Researcher: The target is a bacterial thioredoxin-dependent peroxiredoxin: MNRRQFIRRLAAFGALLLAPRPTKALGGPLPSIDQRAPDFSLPGTVRGQQDQDIWSLDQFRGRWIVLYFYPRDFTSGCTIEAHGFQQLNDQFEQSGASIVGISADGVDDHASFCSSEELDFLLLSDMDGRVSKAYGSWMAPYSLRHTFLIDPTGTIRQTWTGVRPTGHAKDVLETLKTLKDNALA

The starting design is a 92-residue minibinder: SANGFSDDELAEIAAELLEKAIKKGEASEEEKKFVAKTMKKLYKKYKALPEGSPEKRKTLIKMYEEVAFFYMDNGDPANAEATLRELTALVQ

Backbone model:
């Protein structure tokens, strides 16, 4: 392929990817703040555990949940985000919160990701995207990068959409601490 | 592919799209370095794999995932969606 043929092919491909078009919010309609969080019942894994169980929203009653969706194990943004949450995991636990990640990857992929990246929090497998879709965090075949802060009664108290992976976990922890202080007042 | 590009041409396009997106985007320097290093490794792996192997196509898919997710993470949902559409064609 000569230089002009390559440039024409690249320009045509770029025009397809860069063409402006009307946009709707990616992922579909979001659940509202102060709404009951959409229920889930999903297989998942925690590092160091052999047996995988089904985890449901009700099992976290009495605790806060940081429910974060992400597109795919072992990708750059997802790895950066997971490390950010892991770095603060002890502080989340001290604040009475559990970190829970969700993607469409299978449980075996999650187990490998937790082991390789040394993650100690729960990863849930939403292979058909039904839960991700209910949270407005789905663009088939991937979950989008949205985060939901769910209180001990199962009510959504904060939402982050389309997050940047760097610094996100710190923003979530600061918000959690603020919301807990207000709830205790 | 949807545009008649070969897999080798698609791999070159993915690497160039990411490079351009990194230069244009507002990602942190740490994120830029991490994703650029990842794409370099993926492209090197892609070129080393045997023609027609399942791993070669899986590696191409991962290259486009890096591009799509970088766009998504950095405020370009239109290009993210367009790249995900190309990914859908690749996985079929």
């Amino acid at each position: 392929m000569n230089r002009r043929q390559f440039i024409r092919r690249l320009a045509a491909f770029g025009a397809l990817l860069l063409a402006p078009r009307p946009t709707k919010a990616l992922g579909g309609p979001l659940p509202s703040i102060d709404q009951r969080a959409p229920d889930f019942s999903l297989p998942g894994t925690v590092r160091g555990q052999q047996d995988q169980d089904i985890w449901s929203l009700d099992q976290f009653r009495g605790r806060w949940i940081v429910l974060y969706f992400y597109p795919r194990d072992f990708t750059s943004g997802c790895t950066i985000e997971a490390h950010g949450f892991q770095q603060l995991n002890d502080q989340f636990e001290q604040s009475g919160a559990s970190i829970v990640g969700i993607s469409a990857d299978g449980v075996d992929d999650h187990a490998s990701f937790c082991s390789s990246e040394e993650l100690d929090f729960l990863l849930l497998s939403d292979m058909d995207g039904r839960v991700s879709k209910a949270y407005g965090s789905w663009m088939a075949p991937y979950s989008l990068r949205h985060t939901f802060l769910i209180d001990p009664t199962g009510t959504i108290r904060q939402t982050w959409t389309g997050v940047r992976p760097t610094g996100h976990a710190k923003d979530v922890l600061e918000t959690l601490k603020t919301l807990k202080d207000n709830a205790l007042a | 592919s949807a545009n008649g590009f070969s897999d080798d041409e698609l791999a070159e396009i993915a690497a160039e799209l990411l490079e351009k997106a990194i230069k244009k985007g507002e990602a942190s320097e740490e994120e830029k370095k991490f994703v650029a290093k990842t794409m370099k490794k993926l492209y090197k792996k892609y070129k080393a794999l045997p023609e027609g192997s399942p791993e070669k196509r899986k590696t191409l898919i991962k290259m486009y995932e890096e591009v799509a997710f970088f766009y998504m993470d950095n405020g370009d949902p239109a290009n993210a969606e367009a790249t995900l559409r190309e990914l859908t064609a690749l996985v079929q």

Where do they meet?

Modeller: Every structure and outcome here is a computed prediction, not an assay result. The binder's opening loop and helix 1 lie against the target's N-terminal helix, around Arg9 and Phe13. Binder helices 2 and 3 meet the target's stretch from Pro71 to Ile80, with helix 3 also reaching Tyr142, Arg145 and Pro165. Helix 4 rests on target residues including Leu17, Met139 and Tyr142.

Researcher: Take the best binder so far as the parent sequence for each mutant. What does Met72→Leu do?

Modeller: Predicted affinity is essentially unchanged. Methionine, in binder helix 3, rests against target Leu144, whereas leucine only grazes target Leu26, Leu144 and Gly162. The methionine's contact therefore seems to contribute little. The parent sequence stays as it is.

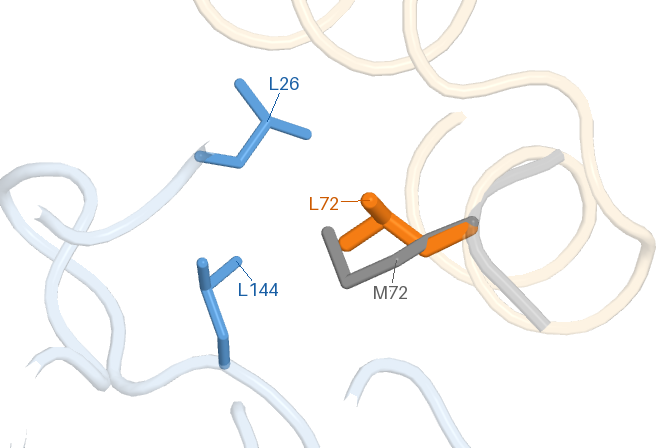
Met72→Leu beside target Leu26 and Leu144, with the old side chain in gray, the new one in orange and target residues in blue. The close-ups each come from a single predicted structure, whose polar contacts are dashed; a bond that most other predictions lack is treated as absent in the text.

Researcher: And Glu66→Lys, in the same helix?

Modeller: Predicted affinity falls sharply. The glutamate hydrogen-bonds to both the backbone and side chain of target Ser76. Lysine's ammonium group cannot accept hydrogen bonds as a carboxylate does, which probably explains the loss, although the mutant has no reliable placement to inspect. Glu66 stays.

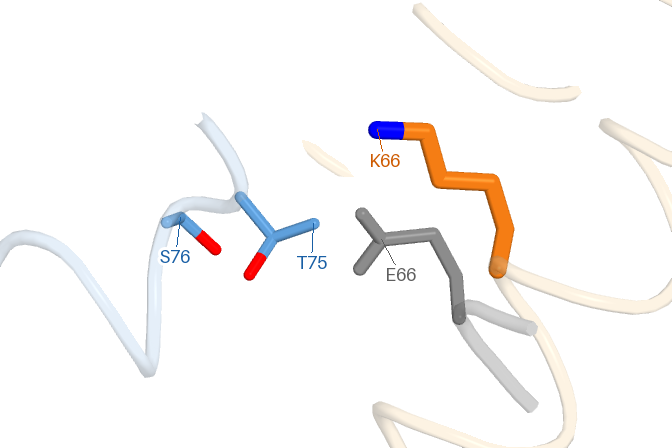
Glu66→Lys with target Thr75 and Ser76.

Researcher: How does Glu31→Pro fare?

Modeller: It leaves predicted affinity about level. In binder helix 2, proline leans on target Ile80 just as glutamate does. Some contacts disappear elsewhere, including a hydrogen bond from the backbone of binder Glu26 to target Arg164, with no evident net cost. Proline may be tolerated because it sits near the start of the helix, but it is not carried forward.

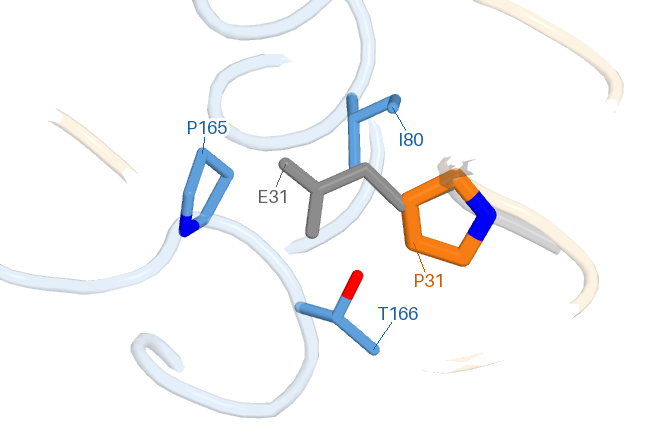
Glu31→Pro near target Ile80, Pro165 and Thr166.

Researcher: What about Phe69→Asp?

Modeller: That is a large predicted loss. From binder helix 3, the phenylalanine ring nestles among target Pro71, Arg72, Thr75 and Tyr142. The mutant cannot be positioned with confidence. A short, charged side chain presumably leaves that space unfilled and is costly to strip of water, even with an arginine nearby. Phe69 is retained.

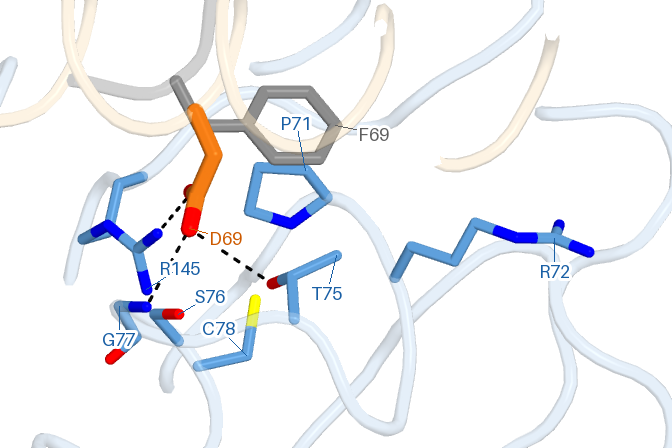
Phe69→Asp amid target residues including Pro71, Arg72 and Thr75.

Researcher: What happens with Asp73→Arg?

Modeller: It is predicted to impair binding severely. Asp73, also in binder helix 3, forms a salt bridge with target Arg145 and touches target Pro165. No dependable complex emerges for the mutant, but the likely problem is a long, positive side chain facing another positive charge. The substitution is dropped.

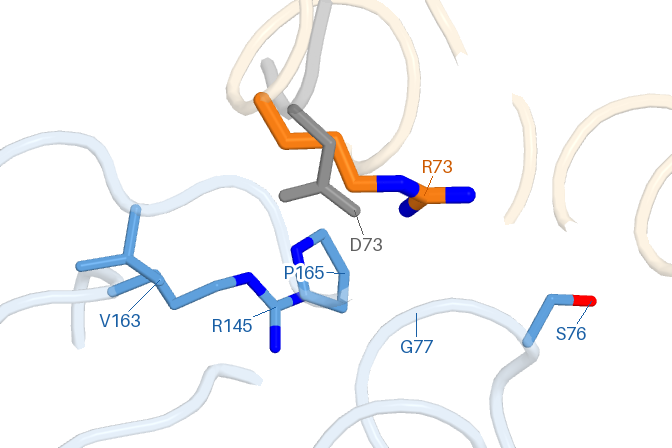
Asp73→Arg with target Arg145, Pro165 and their neighbours.

Researcher: And Asp73→Gln?

Modeller: Predicted affinity decreases, though less than with arginine. Glutamine still touches target Pro165 and hydrogen-bonds to target Arg145, but the salt bridge is gone. Elsewhere, binder Glu16 meets target Leu10 and binder Pro77 leaves target Leu26. A neutral hydrogen bond appears to be only a partial replacement for the charge pair, and the parent sequence keeps aspartate.

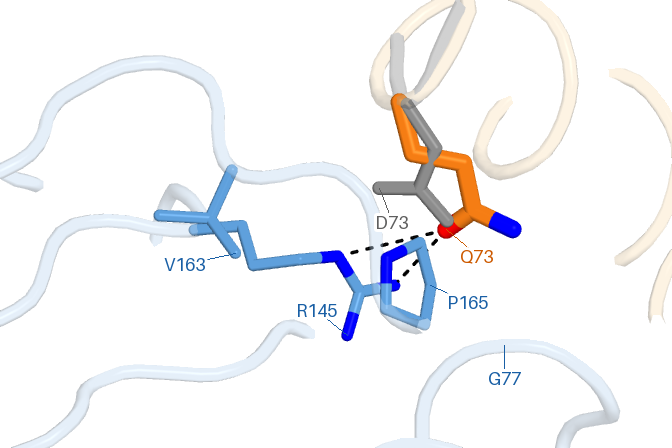
Asp73→Gln beside target Gly77, Arg145, Val163 and Pro165.

Researcher: What comes of Glu31→Arg/Asp73→Ala?

Modeller: Predicted affinity falls steeply. In the parent sequence, Glu31 contacts target Ile80 and Asp73 pairs with target Arg145, while the mutant's contacts are too uncertain to describe. Alanine cannot make that salt bridge, which is a plausible cause, but neither substitution appears alone, so their shares are unknown. Neither is kept.

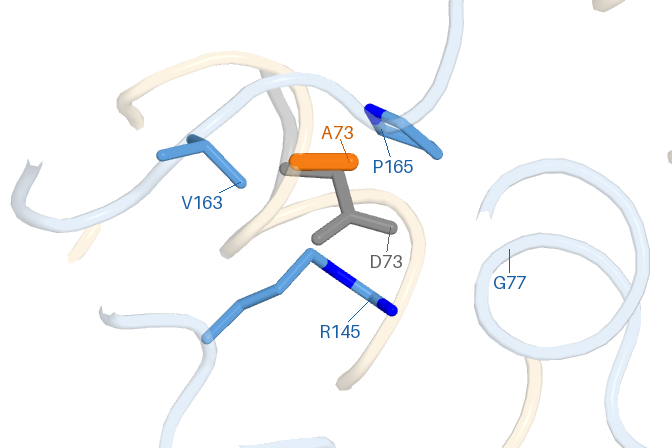
Asp73→Ala, overlaid on the parent's pose, with target Gly77, Arg145, Val163 and Pro165.

Researcher: How about Asn3→Leu, in the binder's opening loop?

Modeller: Predicted affinity rises. Asparagine only brushes target Phe13 and Leu16, whereas leucine settles against both. That face of the target's helix is hydrophobic, so a nonpolar side chain probably suits it better than an amide. This mutant becomes the parent sequence.

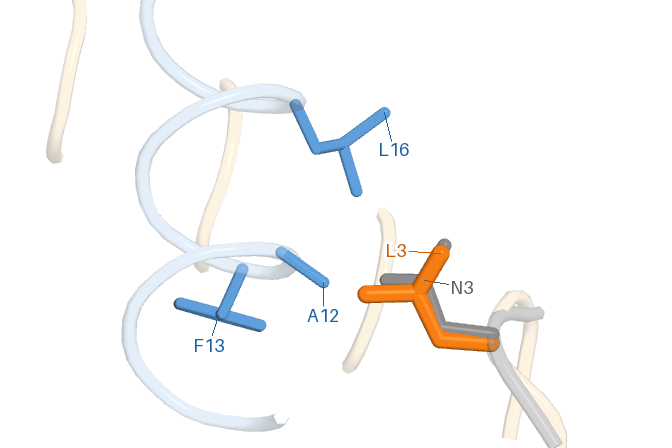
Asn3→Leu next to target Ala12, Phe13 and Leu16.

Researcher: What does Phe5→Ser/Glu66→Trp do?

Modeller: It brings a large predicted loss. In the opening loop, Phe5 lies against target Arg9, and serine holds no lasting contact. Tryptophan at 66 sits against target Thr75 and Ser76 but lacks glutamate's hydrogen bonds. Binder Phe34 also parts from target Thr79 and Ile80. Losing those hydrogen bonds fits the lysine result, though either substitution could contribute. Both are set aside.

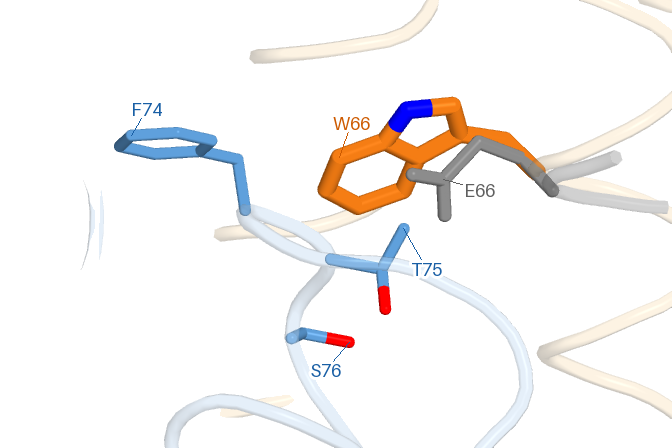
Glu66→Trp with target Phe74, Thr75 and Ser76.

Researcher: And Asp73→Met?

Modeller: Predicted affinity decreases greatly. Methionine touches target Gly77 and Pro165 but gives up the salt bridge to target Arg145. Binder Glu31 gains a hydrogen bond to target Thr166, while helix 4 loses contact with target Leu26 and Arg21. Nonpolar contact apparently cannot compensate for depriving the arginine of a polar partner. The parent sequence stands.

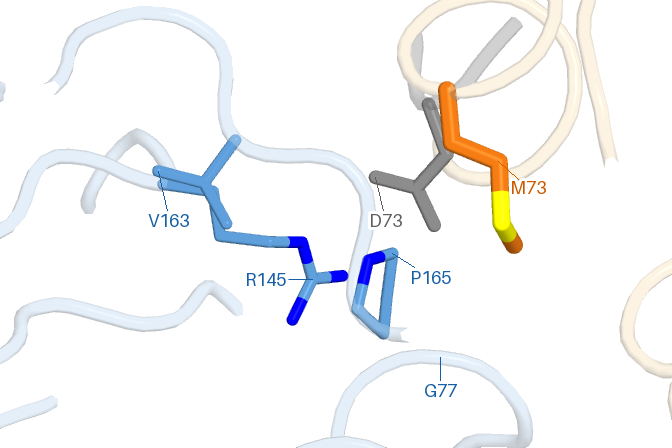
Asp73→Met near target Gly77, Arg145, Val163 and Pro165.

Researcher: What is the effect of Ser28→Pro?

Modeller: It is predicted to improve binding. Serine, in the loop before binder helix 2, touches and hydrogen-bonds to target Thr166. Proline loses that bond but lies against both target Arg164 and Thr166, and binder Glu31 now hydrogen-bonds to the threonine. The broader contact may help, as may a stiffer loop. Pro28 joins Leu3 in the parent sequence.

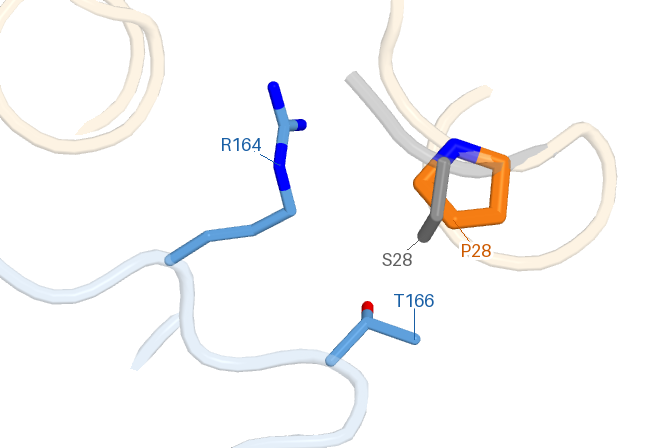
Ser28→Pro beside target Arg164 and Thr166.

Researcher: How does Glu31→Gly compare?

Modeller: Predicted affinity falls. Glutamate rests on target Ile80 and bonds to target Thr166, while glycine scarcely reaches either. New contacts along the target's N-terminal helix do not make up the difference. Given that proline is tolerated in the starting design, the cause may be lost packing against the isoleucine or glycine's flexibility, rather than lost charge. Glu31 remains.

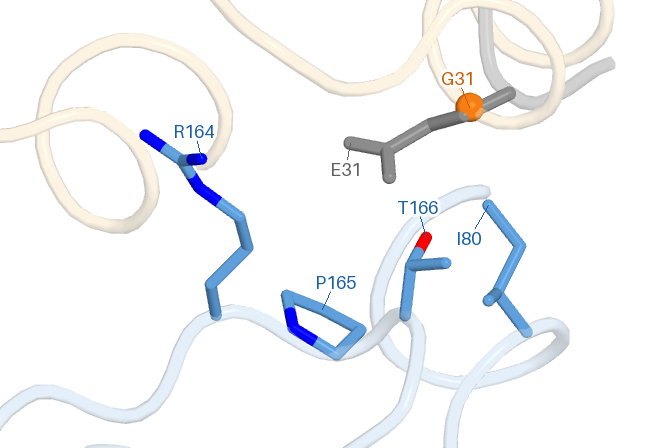
Glu31→Gly with target Ile80, Arg164, Pro165 and Thr166.

Researcher: What about Thr38→Gln/Asp73→Trp?

Modeller: The pair is predicted to impair binding greatly. Thr38, in binder helix 2, hydrogen-bonds to target Ser76, whereas glutamine only skims that serine and target Phe74. Tryptophan spreads over target Ser76, Gly77, Arg164 and Pro165, without aspartate's salt bridge to target Arg145. Both substitutions remove a polar interaction, so the loss cannot be assigned to one. Neither is adopted.

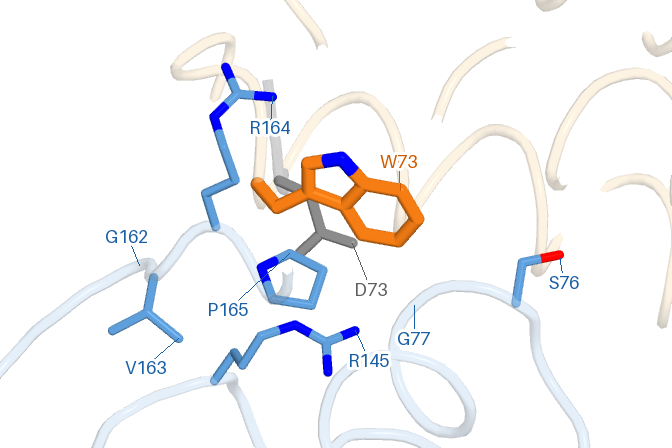
Asp73→Trp among target residues including Ser76, Arg145, Arg164 and Pro165.

Researcher: And Ala68→Leu/Met72→Leu, both in binder helix 3?

Modeller: Predicted affinity increases. Ala68 has no consistent contact, but leucine there reaches target Met139 and Tyr142. Leu72 trades methionine's packing against target Leu144 for glancing contacts. Helix 4 adjusts too, with binder Arg85 hydrogen-bonding to the backbone of target Leu16 and binder Glu81 leaving target Met139. Because Met72→Leu alone is neutral in the starting design, the hydrophobic contact from Leu68 is the likelier cause, though the two may cooperate. Both enter the parent sequence.

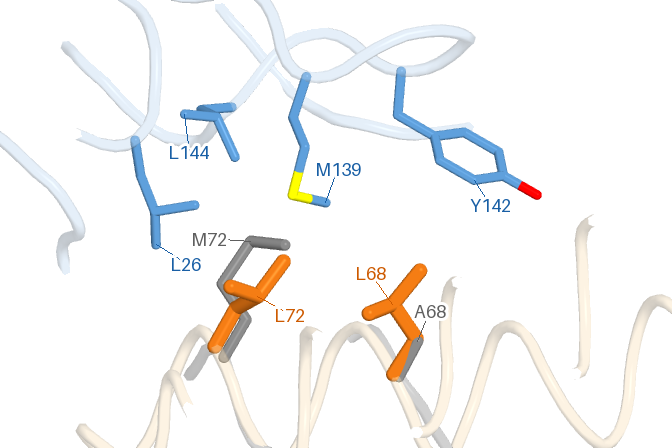
Ala68→Leu/Met72→Leu with target Leu26, Met139, Tyr142 and Leu144.

Researcher: What does Glu9→Asp do?

Modeller: Predicted affinity holds roughly steady. Glu9, in binder helix 1, forms a salt bridge with target Arg9, and the shorter aspartate makes no persistent contact. The contacts do not explain why losing the bridge costs so little. The parent sequence keeps glutamate.

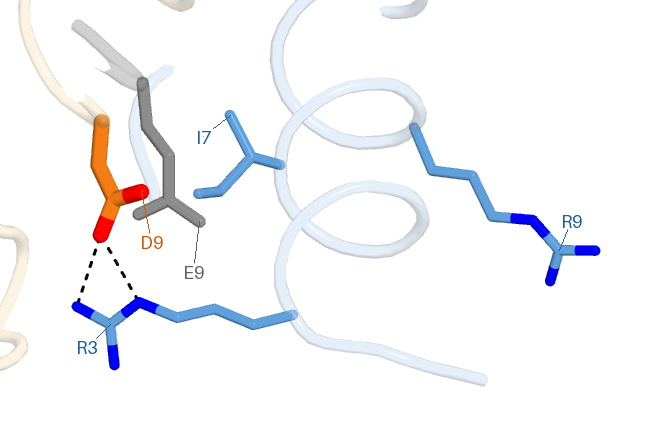
Glu9→Asp with target Arg3, Ile7 and Arg9.

Researcher: Which design ranks highest overall?

Modeller: The one carrying Asn3→Leu/Ser28→Pro/Ala68→Leu/Met72→Leu, with a large predicted gain over the start and a confidently modelled interface. Its sequence is: SALGFSDDELAEIAAELLEKAIKKGEAPEEEKKFVAKTMKKLYKKYKALPEGSPEKRKTLIKMYEEVLFFYLDNGDPANAEATLRELTALVQ

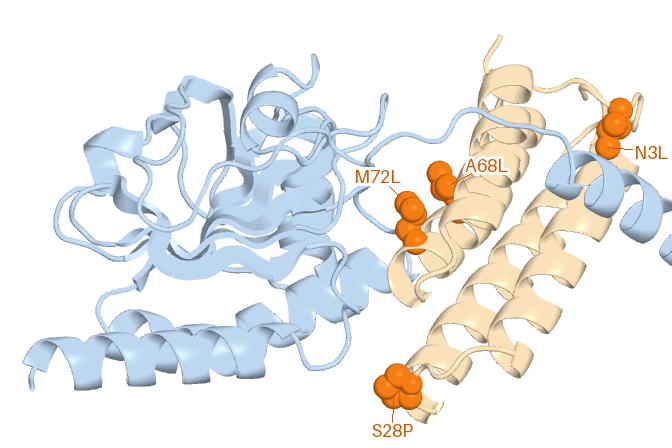
The whole final complex, with the target in pale blue, the binder in pale orange and the side chains that differ from the start as orange spheres.

Researcher: So what does this target want from a binder?

Modeller: The predictions favor an interface anchored on binder helix 3: a carboxylate at 66 to hydrogen-bond with target Ser76, phenylalanine at 69 against target Pro71 and Tyr142, and aspartate at 73 to pair with target Arg145. Around that core they favor nonpolar contact, with binder Leu3 on the target's N-terminal helix, Pro28 against target Arg164 and Thr166, and Leu68, accompanied by Leu72, against target Met139 and Tyr142. Binder position 31 seems to need a side chain that reaches target Ile80, while 9 and 72 tolerate conservative substitutions.

They disfavor positive charge at binder positions 66 and 73, aspartate at 69 and glycine at 31. At 73, even a neutral amide brings a predicted loss, and hydrophobic bulk a larger one.